Biochemist: Which surface of the target does this nanobody cover?

Structural biologist: It covers a helical face with exposed acidic groups and a neighbouring, partly hydrophobic loop on CbpM, a chaperone modulatory protein from Burkholderiales. All structures and outcomes here are computed predictions, and real binding may differ.

Biochemist: The target sequence is MIATVLKSFPMDDSVLLSLQDIMRGCAQPETWVIELVQAGILEPLPAQAASPSEWRFASQALFTARAAWRLQHDLGVNLEGAALALDLISQLAELRAKLVRAGIEND

The starting nanobody, numbered sequentially rather than by an antibody scheme, is EVQLVESGGGLVQAGGSLRLSCAASGSTLGIRRRGWYRQAPGKQRVVVASILKDGILEYSNSVKGRFTISRDNAKNTVYLQMNSLKPEDTAVYYCWLRRGKNLQYWGQGTQVTVSS

In silico complex, binder last:
């Protein structure tokens, strides 16, 4: 008897995070989150948002921001290095997914 | 190198519908966002709808509930279904996508004209 429907993958209308949500989830100041956006680590919505207060983020953005923080602090990379690493990890995941669909590699 | 080819524009009466298509040729690796912008005469180009890499859909307030963006990954094509069209929707519609941080690609644009 589970009456709860949990949206563990909010790919629809459900959860968009504000700038403040990212700040609180990472325990970091606004300037750090803005740097993540400027470095291309976070992808804000909408595409033409005029100011950071209008930004919204997919829920996955919190995990990405936390990964960026860990790269900076666990591995000592600067933010541009973290951006490169995360972009490459994302592209590898995309390529591996294509290989799995083609029957070449199991994840 | 991505090339974008739009189709489906035209003249339609208010209340009517049109479906725009945008086929992309070339590799889509690293595409973070794609969708549609429009530019009305004398106005700046503004976003209409987009799809993020993770599948999240974004609509401008002026088109929510009337327009639907979708994609067909097998055909590498993005669609914009435009219903309940209004004269203020008259514009050149541009297919658009962004690879990585800063690389943007634009189609040539397709005219949509909504007569009253």

Binder Leu103 in CDR3 has no steady target contact. Does Leu103→Lys help or harm binding?

Structural biologist: It harms predicted binding. The nanobody is no longer placed with confidence, which the contacts do not explain. The parent sequence, meaning the best so far, stays.

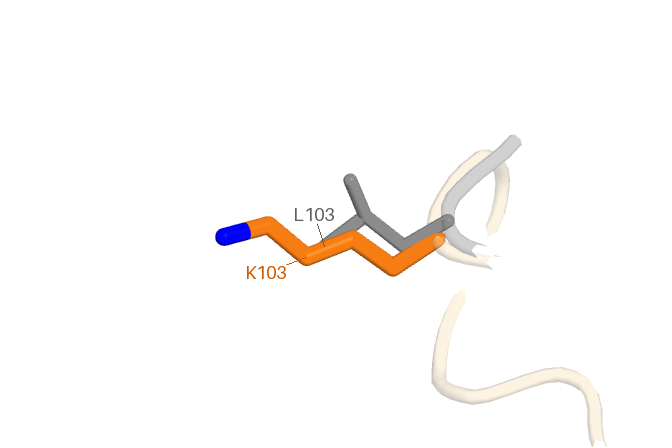
Leu103→Lys is overlaid on the parent pose, old side chain gray and new orange, with target residues, blue in other close-ups, too distant to draw. Only one of the repeated predictions is pictured each time, with dashes for its possible hydrogen bonds; the text follows the consensus of the predictions, so the two can differ.

Biochemist: In CDR2, Asp54 and Gly55 graze target Met11, while target Ala58 meets Ile56 and, faintly, Asp54. Is Asp54→Glu with Gly55→Glu and Ile56→Asn an upgrade or a downgrade?

Structural biologist: A predicted downgrade, with no reliable docking. Losing a hydrophobic side chain or a flexible glycine could be responsible.

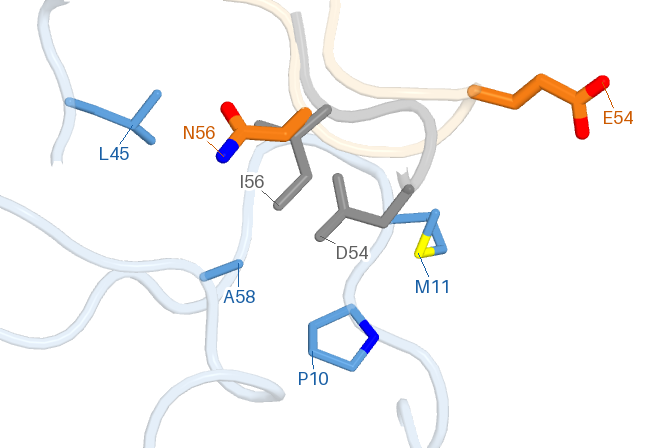
Ile56→Asn and Asp54→Glu are overlaid on the parent pose near target Met11, Leu45 and Ala58.

Biochemist: Arg33 in CDR1 forms a salt bridge with target Glu43, and binder Glu58 hydrogen-bonds to the backbone of target Ala47. What is your verdict on Arg33→Leu, Asp54→Asn and Glu58→Gln?

Structural biologist: A hindrance in the model, which leaves the complex uncertain. Three charges disappear together, so I cannot blame any one.

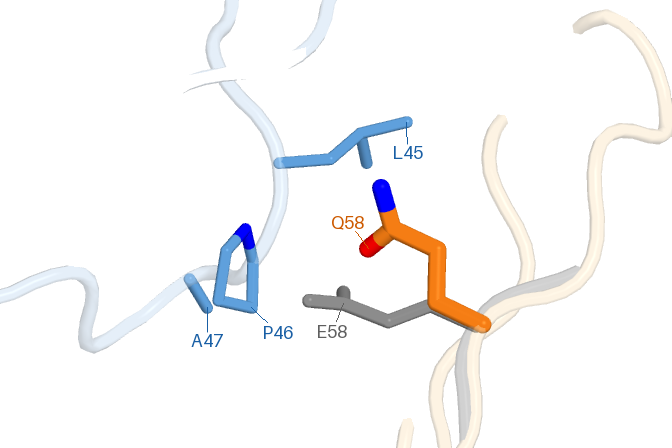
Glu58→Gln is overlaid on the parent pose beside target Leu45, Pro46 and Ala47.

Biochemist: Binder Leu29 lies against the target helix at Gln91, Glu94 and Leu95, while Arg32 and Arg98 pair with target Asp87 and Glu43. How would binding shift with Leu29→Glu, Arg32→Lys and Arg98→Asn?

Structural biologist: It is expected to weaken, and no dependable arrangement emerges. Adding an acid and removing a base probably suits this acidic surface poorly.

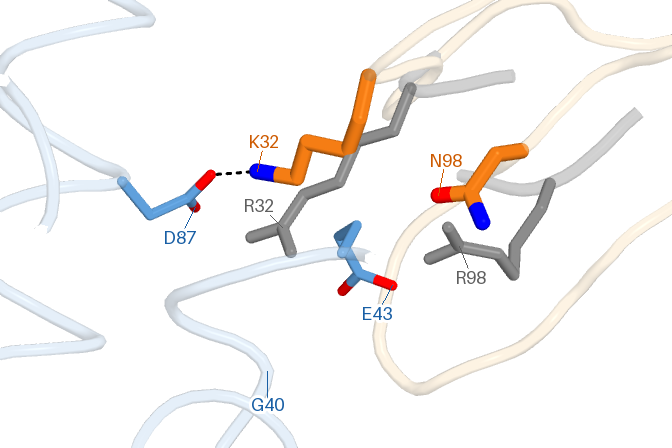
Arg32→Lys and Arg98→Asn appear with target Gly40, Glu43 and Asp87.

Biochemist: Binder Lys53 bonds with target Ser90 and Glu94, whereas Thr28 only brushes target Glu94 and Lys98. What happens with Thr28→Asp, Lys53→Ile and Gly55→Ile?

Structural biologist: Predicted binding goes down, and the binder's position becomes unclear. Isoleucine cannot make lysine's polar bonds, and aspartate may repel Glu94.

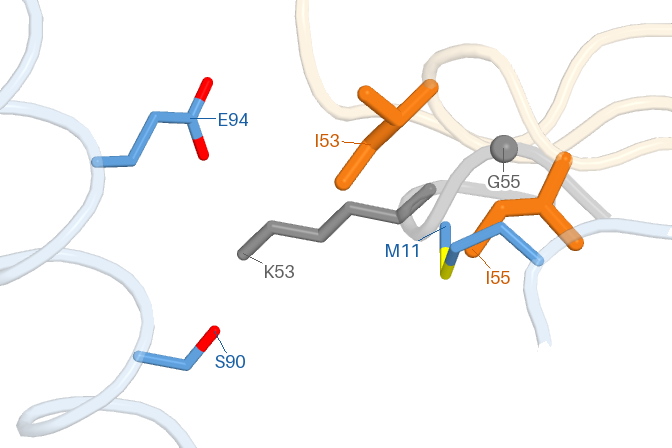
Lys53→Ile and Gly55→Ile are overlaid on the parent pose near target Met11, Ser90 and Glu94.

Biochemist: Next to Leu29, the backbone of binder Gly30 hydrogen-bonds to target Glu94. Are Thr28→Ser, Leu29→Gly and Gly30→Leu favourable or unfavourable together?

Structural biologist: Unfavourable as computed, with no convincing fit. Shifting the leucine along may both sacrifice its packing and crowd that backbone bond.

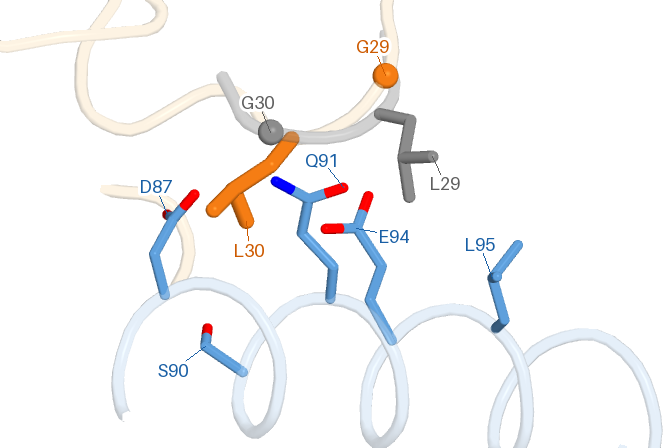
Leu29→Gly and Gly30→Leu are overlaid on the parent pose against target Gln91, Glu94 and Leu95.

Biochemist: Binder Leu52 rests on target Leu45, and Lys101 hydrogen-bonds to the backbone of target Gln38. Do Leu29→Asn, Leu52→Met and Lys101→Asp help or harm?

Structural biologist: They harm modelled binding and leave the docking unresolved. Losing Leu29's hydrophobic contact or reversing the charge at 101 might explain it.

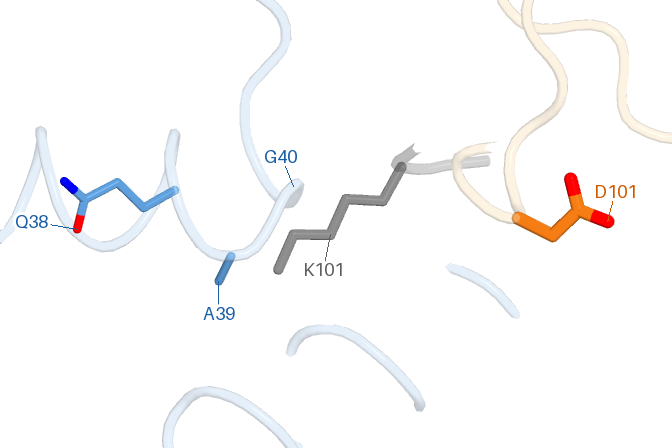
Lys101→Asp is overlaid on the parent pose by target Gln38, Ala39 and Gly40.

Biochemist: Besides Glu43, binder Arg33 contacts target Ala47 and the Pro44 backbone. Is Arg33→Phe alone an upgrade or a downgrade?

Structural biologist: A downgrade in the prediction, without a trustworthy placement. The rigid ring gives up arginine's polar bonds and may fit this loop poorly. The starting design remains the parent sequence.

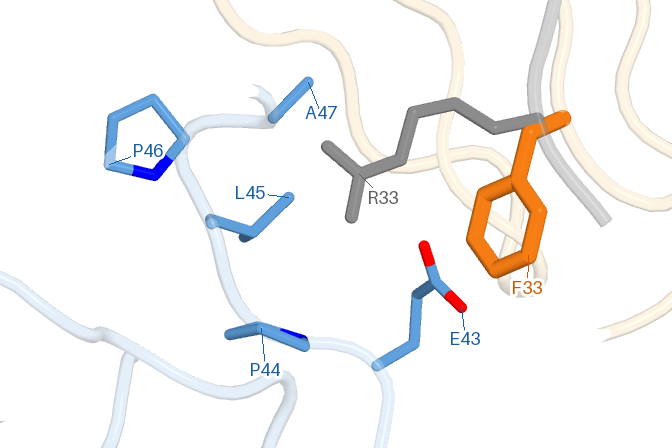
Arg33→Phe is overlaid on the parent pose along target Glu43 to Ala47.

Biochemist: Gly100 and Asn102 in CDR3 make no consistent target contact. How do you judge Gly100→Ala with Asn102→Lys?

Structural biologist: A predicted help, and both enter the parent sequence. Ala100 sits against target Asp87, and Lys102 just reaches target Gln38. Binder Glu58 gains packing with target Ala47, while Lys101 eases off target Ala39. Alanine may steady the loop and lysine may complement the acidic target, but their contributions are not separated.

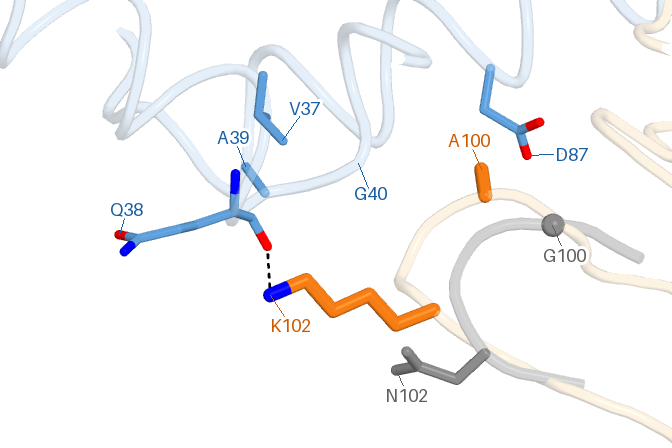
Gly100→Ala and Asn102→Lys appear with target Gln38, Ala39 and Asp87.

Biochemist: Binder Lys53 still bonds to target Ser90, and Glu58 lies along target Leu45, Pro46 and Ala47. How would binding respond to Lys53→Ser and Glu58→Trp?

Structural biologist: It is predicted to weaken greatly, with no credible complex. Serine may be too short to reach, and tryptophan too bulky for that loop.

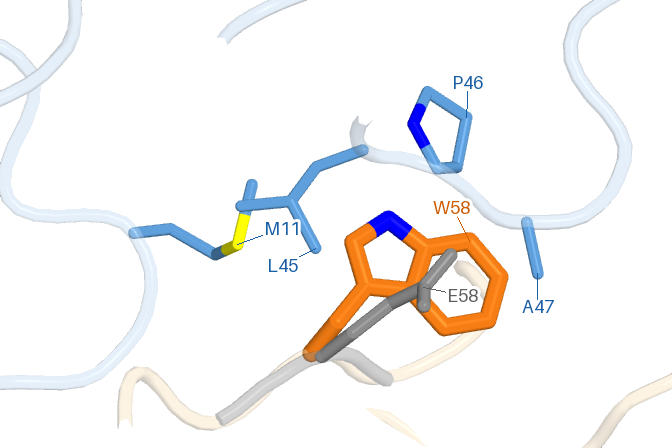
Glu58→Trp is overlaid on the parent pose near target Leu45, Pro46 and Ala47.

Biochemist: Binder Arg33 holds the target's Pro44 backbone, while Asp54 and Lys101 merely skim target Ala58 and Ala39. What happens with Arg33→Met, Asp54→Glu and Lys101→Phe?

Structural biologist: Computed binding stays about level, so the parent sequence is kept. Met33 meets target Glu43, Leu45 and Ala47, Glu54 reaches Ala58 and Gln60, and Phe101 covers Ala83 and Leu84. However, binder Glu58 loses its hold on target Ala47, so gains and losses may cancel.

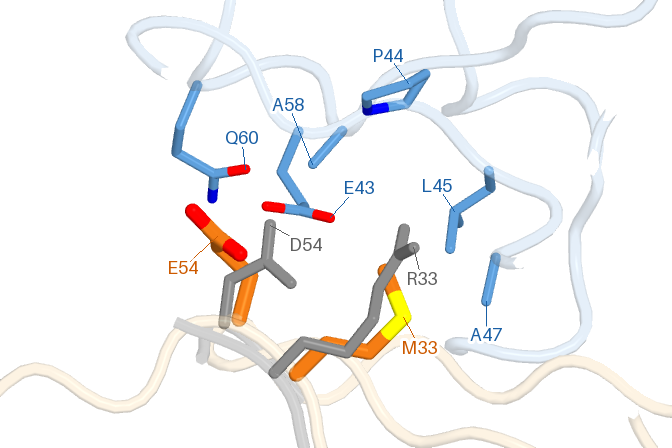
Arg33→Met and Asp54→Glu appear with target Glu43, Leu45, Ala58 and Gln60.

Biochemist: With binder Asp54 still only grazing target Ala58, is Asp54→Glu alone favourable or unfavourable?

Structural biologist: Favourable in the model, and it is carried forward. Glu54 now packs against Ala58, probably thanks to its extra methylene, and binder Arg98 gains packing with target Glu43. The accompanying changes may have masked this benefit in earlier variants.

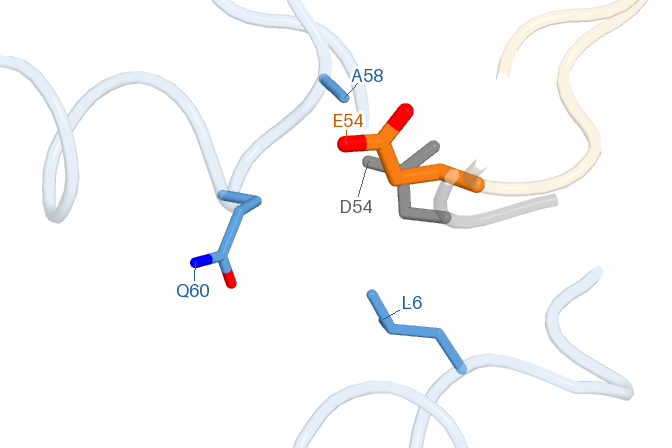
Asp54→Glu appears with target Leu6, Ala58 and Gln60.

Biochemist: Binder Arg99 lightly contacts target Gln91, and Ala100 rests on Asp87. Does Arg99→His with Ala100→Leu help or harm?

Structural biologist: The pair harms predicted binding. His99 has no lasting contact, and although Leu100 reaches both Asp87 and Gln91, binder Ile56, Glu58 and Arg98 lose packing with target Leu16, Ala47 and Glu43. The larger leucine may push the binder out of position.

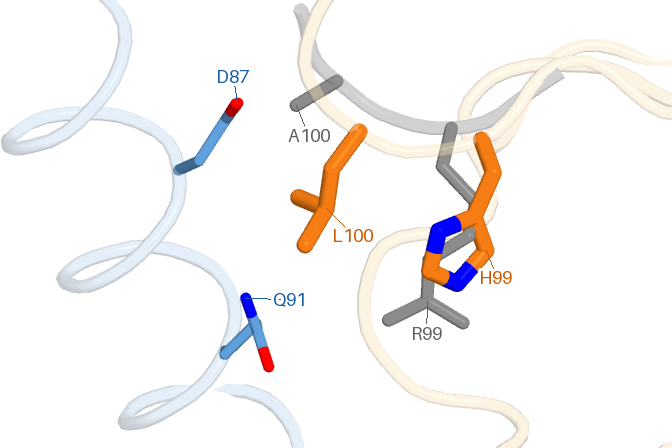
Arg99→His and Ala100→Leu appear with target Asp87 and Gln91.

Biochemist: Binder Arg33 pairs with target Glu43, Glu58 bonds to the Ala47 backbone, and Lys101 only brushes the target. What is your verdict on Arg33→Met, Glu58→Asp and Lys101→Phe?

Structural biologist: A help to modelled binding, and all three are kept. Met33 and Phe101 find the same partners as before, Asp58 touches target Leu45, and target Ala47 gains packing from binder Trp96 and a backbone hydrogen bond from Arg98. This variant differs from the earlier neutral one only by Glu58→Asp, so the shorter acid matters in this setting, perhaps by letting the target loop settle closer.

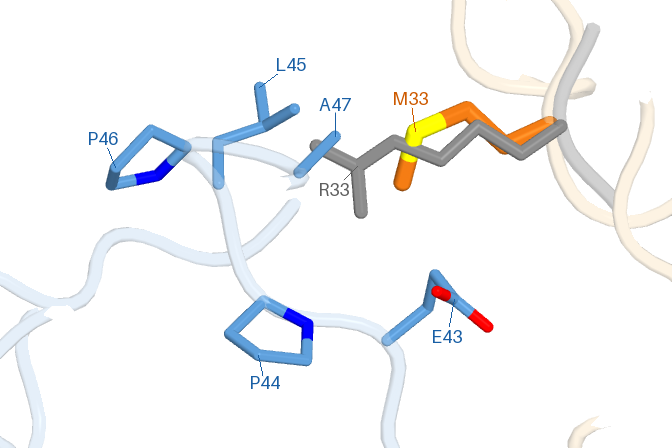
Arg33→Met appears beside target Glu43 to Ala47.

Biochemist: Binder Ile56 contacts target Asp13, Leu16, Leu45 and Ala58, while Leu57 and Leu103 have no regular partner. Is Ile56→Val with Leu57→Thr and Leu103→Lys an upgrade or a downgrade?

Structural biologist: A predicted upgrade, which becomes the parent sequence. Val56 keeps all those contacts except Asp13, Thr57 and Lys103 make no steady ones, and Arg98 loses its bond to Ala47. The contacts do not explain the gain. Leu103→Lys hurt on its own earlier, so its effect may depend on context or be outweighed here.

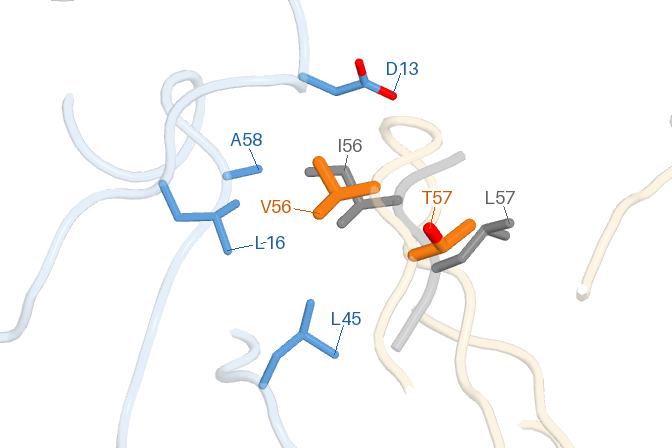
Ile56→Val and Leu57→Thr appear with target Asp13, Leu16, Leu45 and Ala58.

Biochemist: Binder Lys53 bonds to target Ser90, Asp58 lies on Leu45 and Pro46, and Lys102 leans on Gln38. How would binding shift with Lys53→Arg, Asp58→Leu and Lys102→Tyr?

Structural biologist: It is expected to weaken sharply, and the binder cannot be placed reliably, so the variant is dropped. Added bulk or lost charge could be responsible. Both large setbacks alter positions 53 and 58 together, so either could be the sensitive one.

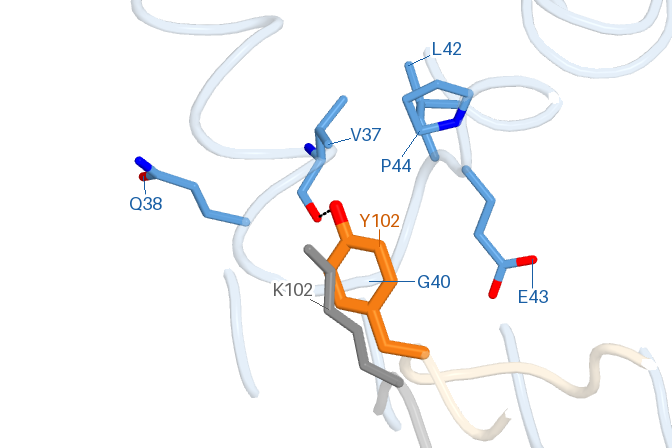
Lys102→Tyr appears near target Val37, Gln38 and Glu43.

Biochemist: Which design is best overall?

Structural biologist: The one carrying Arg33→Met, Asp54→Glu, Ile56→Val, Leu57→Thr, Glu58→Asp, Gly100→Ala, Lys101→Phe, Asn102→Lys and Leu103→Lys. It is predicted to be far better than the start, with a confidently modelled interface.

Its sequence is EVQLVESGGGLVQAGGSLRLSCAASGSTLGIRMRGWYRQAPGKQRVVVASILKEGVTDYSNSVKGRFTISRDNAKNTVYLQMNSLKPEDTAVYYCWLRRAFKKQYWGQGTQVTVSS

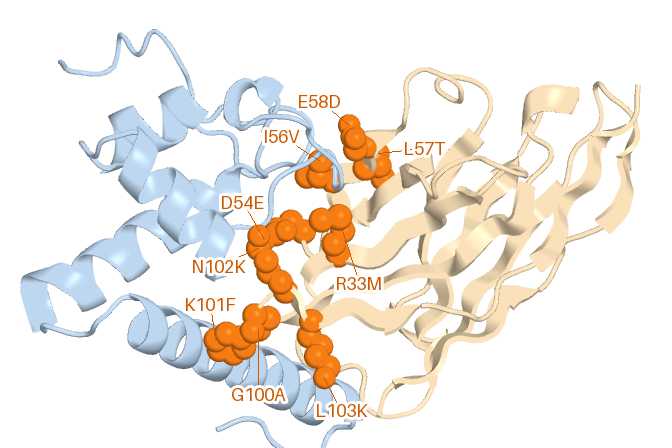
The final complex shows the target in pale blue and the binder in pale orange, with changed side chains as orange spheres.

Biochemist: What does this target want from a binder?

Structural biologist: The predictions favour basic side chains facing its polar groups: binder Arg32 at target Asp87, Arg98 at Glu43 and Lys53 at Ser90. Around these they favour hydrophobic packing, with binder Met33, Leu52 and Val56 on target Leu45, Phe101 on Ala83 and Leu84, and Leu29 on the helix beside Gly30's backbone bond. The binder's framework also holds target Gln48.

Size appears to matter as well. The preferred binder has the longer glutamate at 54, the shorter aspartate at 58 alongside Met33 and Phe101, and a small alanine at 100 together with Lys102. The predictions argue against phenylalanine at 33. Less directly, because those changes come in groups, they also discourage large hydrophobic residues at 58 or 100 and replacing Leu29, Lys53 or the salt-bridging Arg32 and Arg98.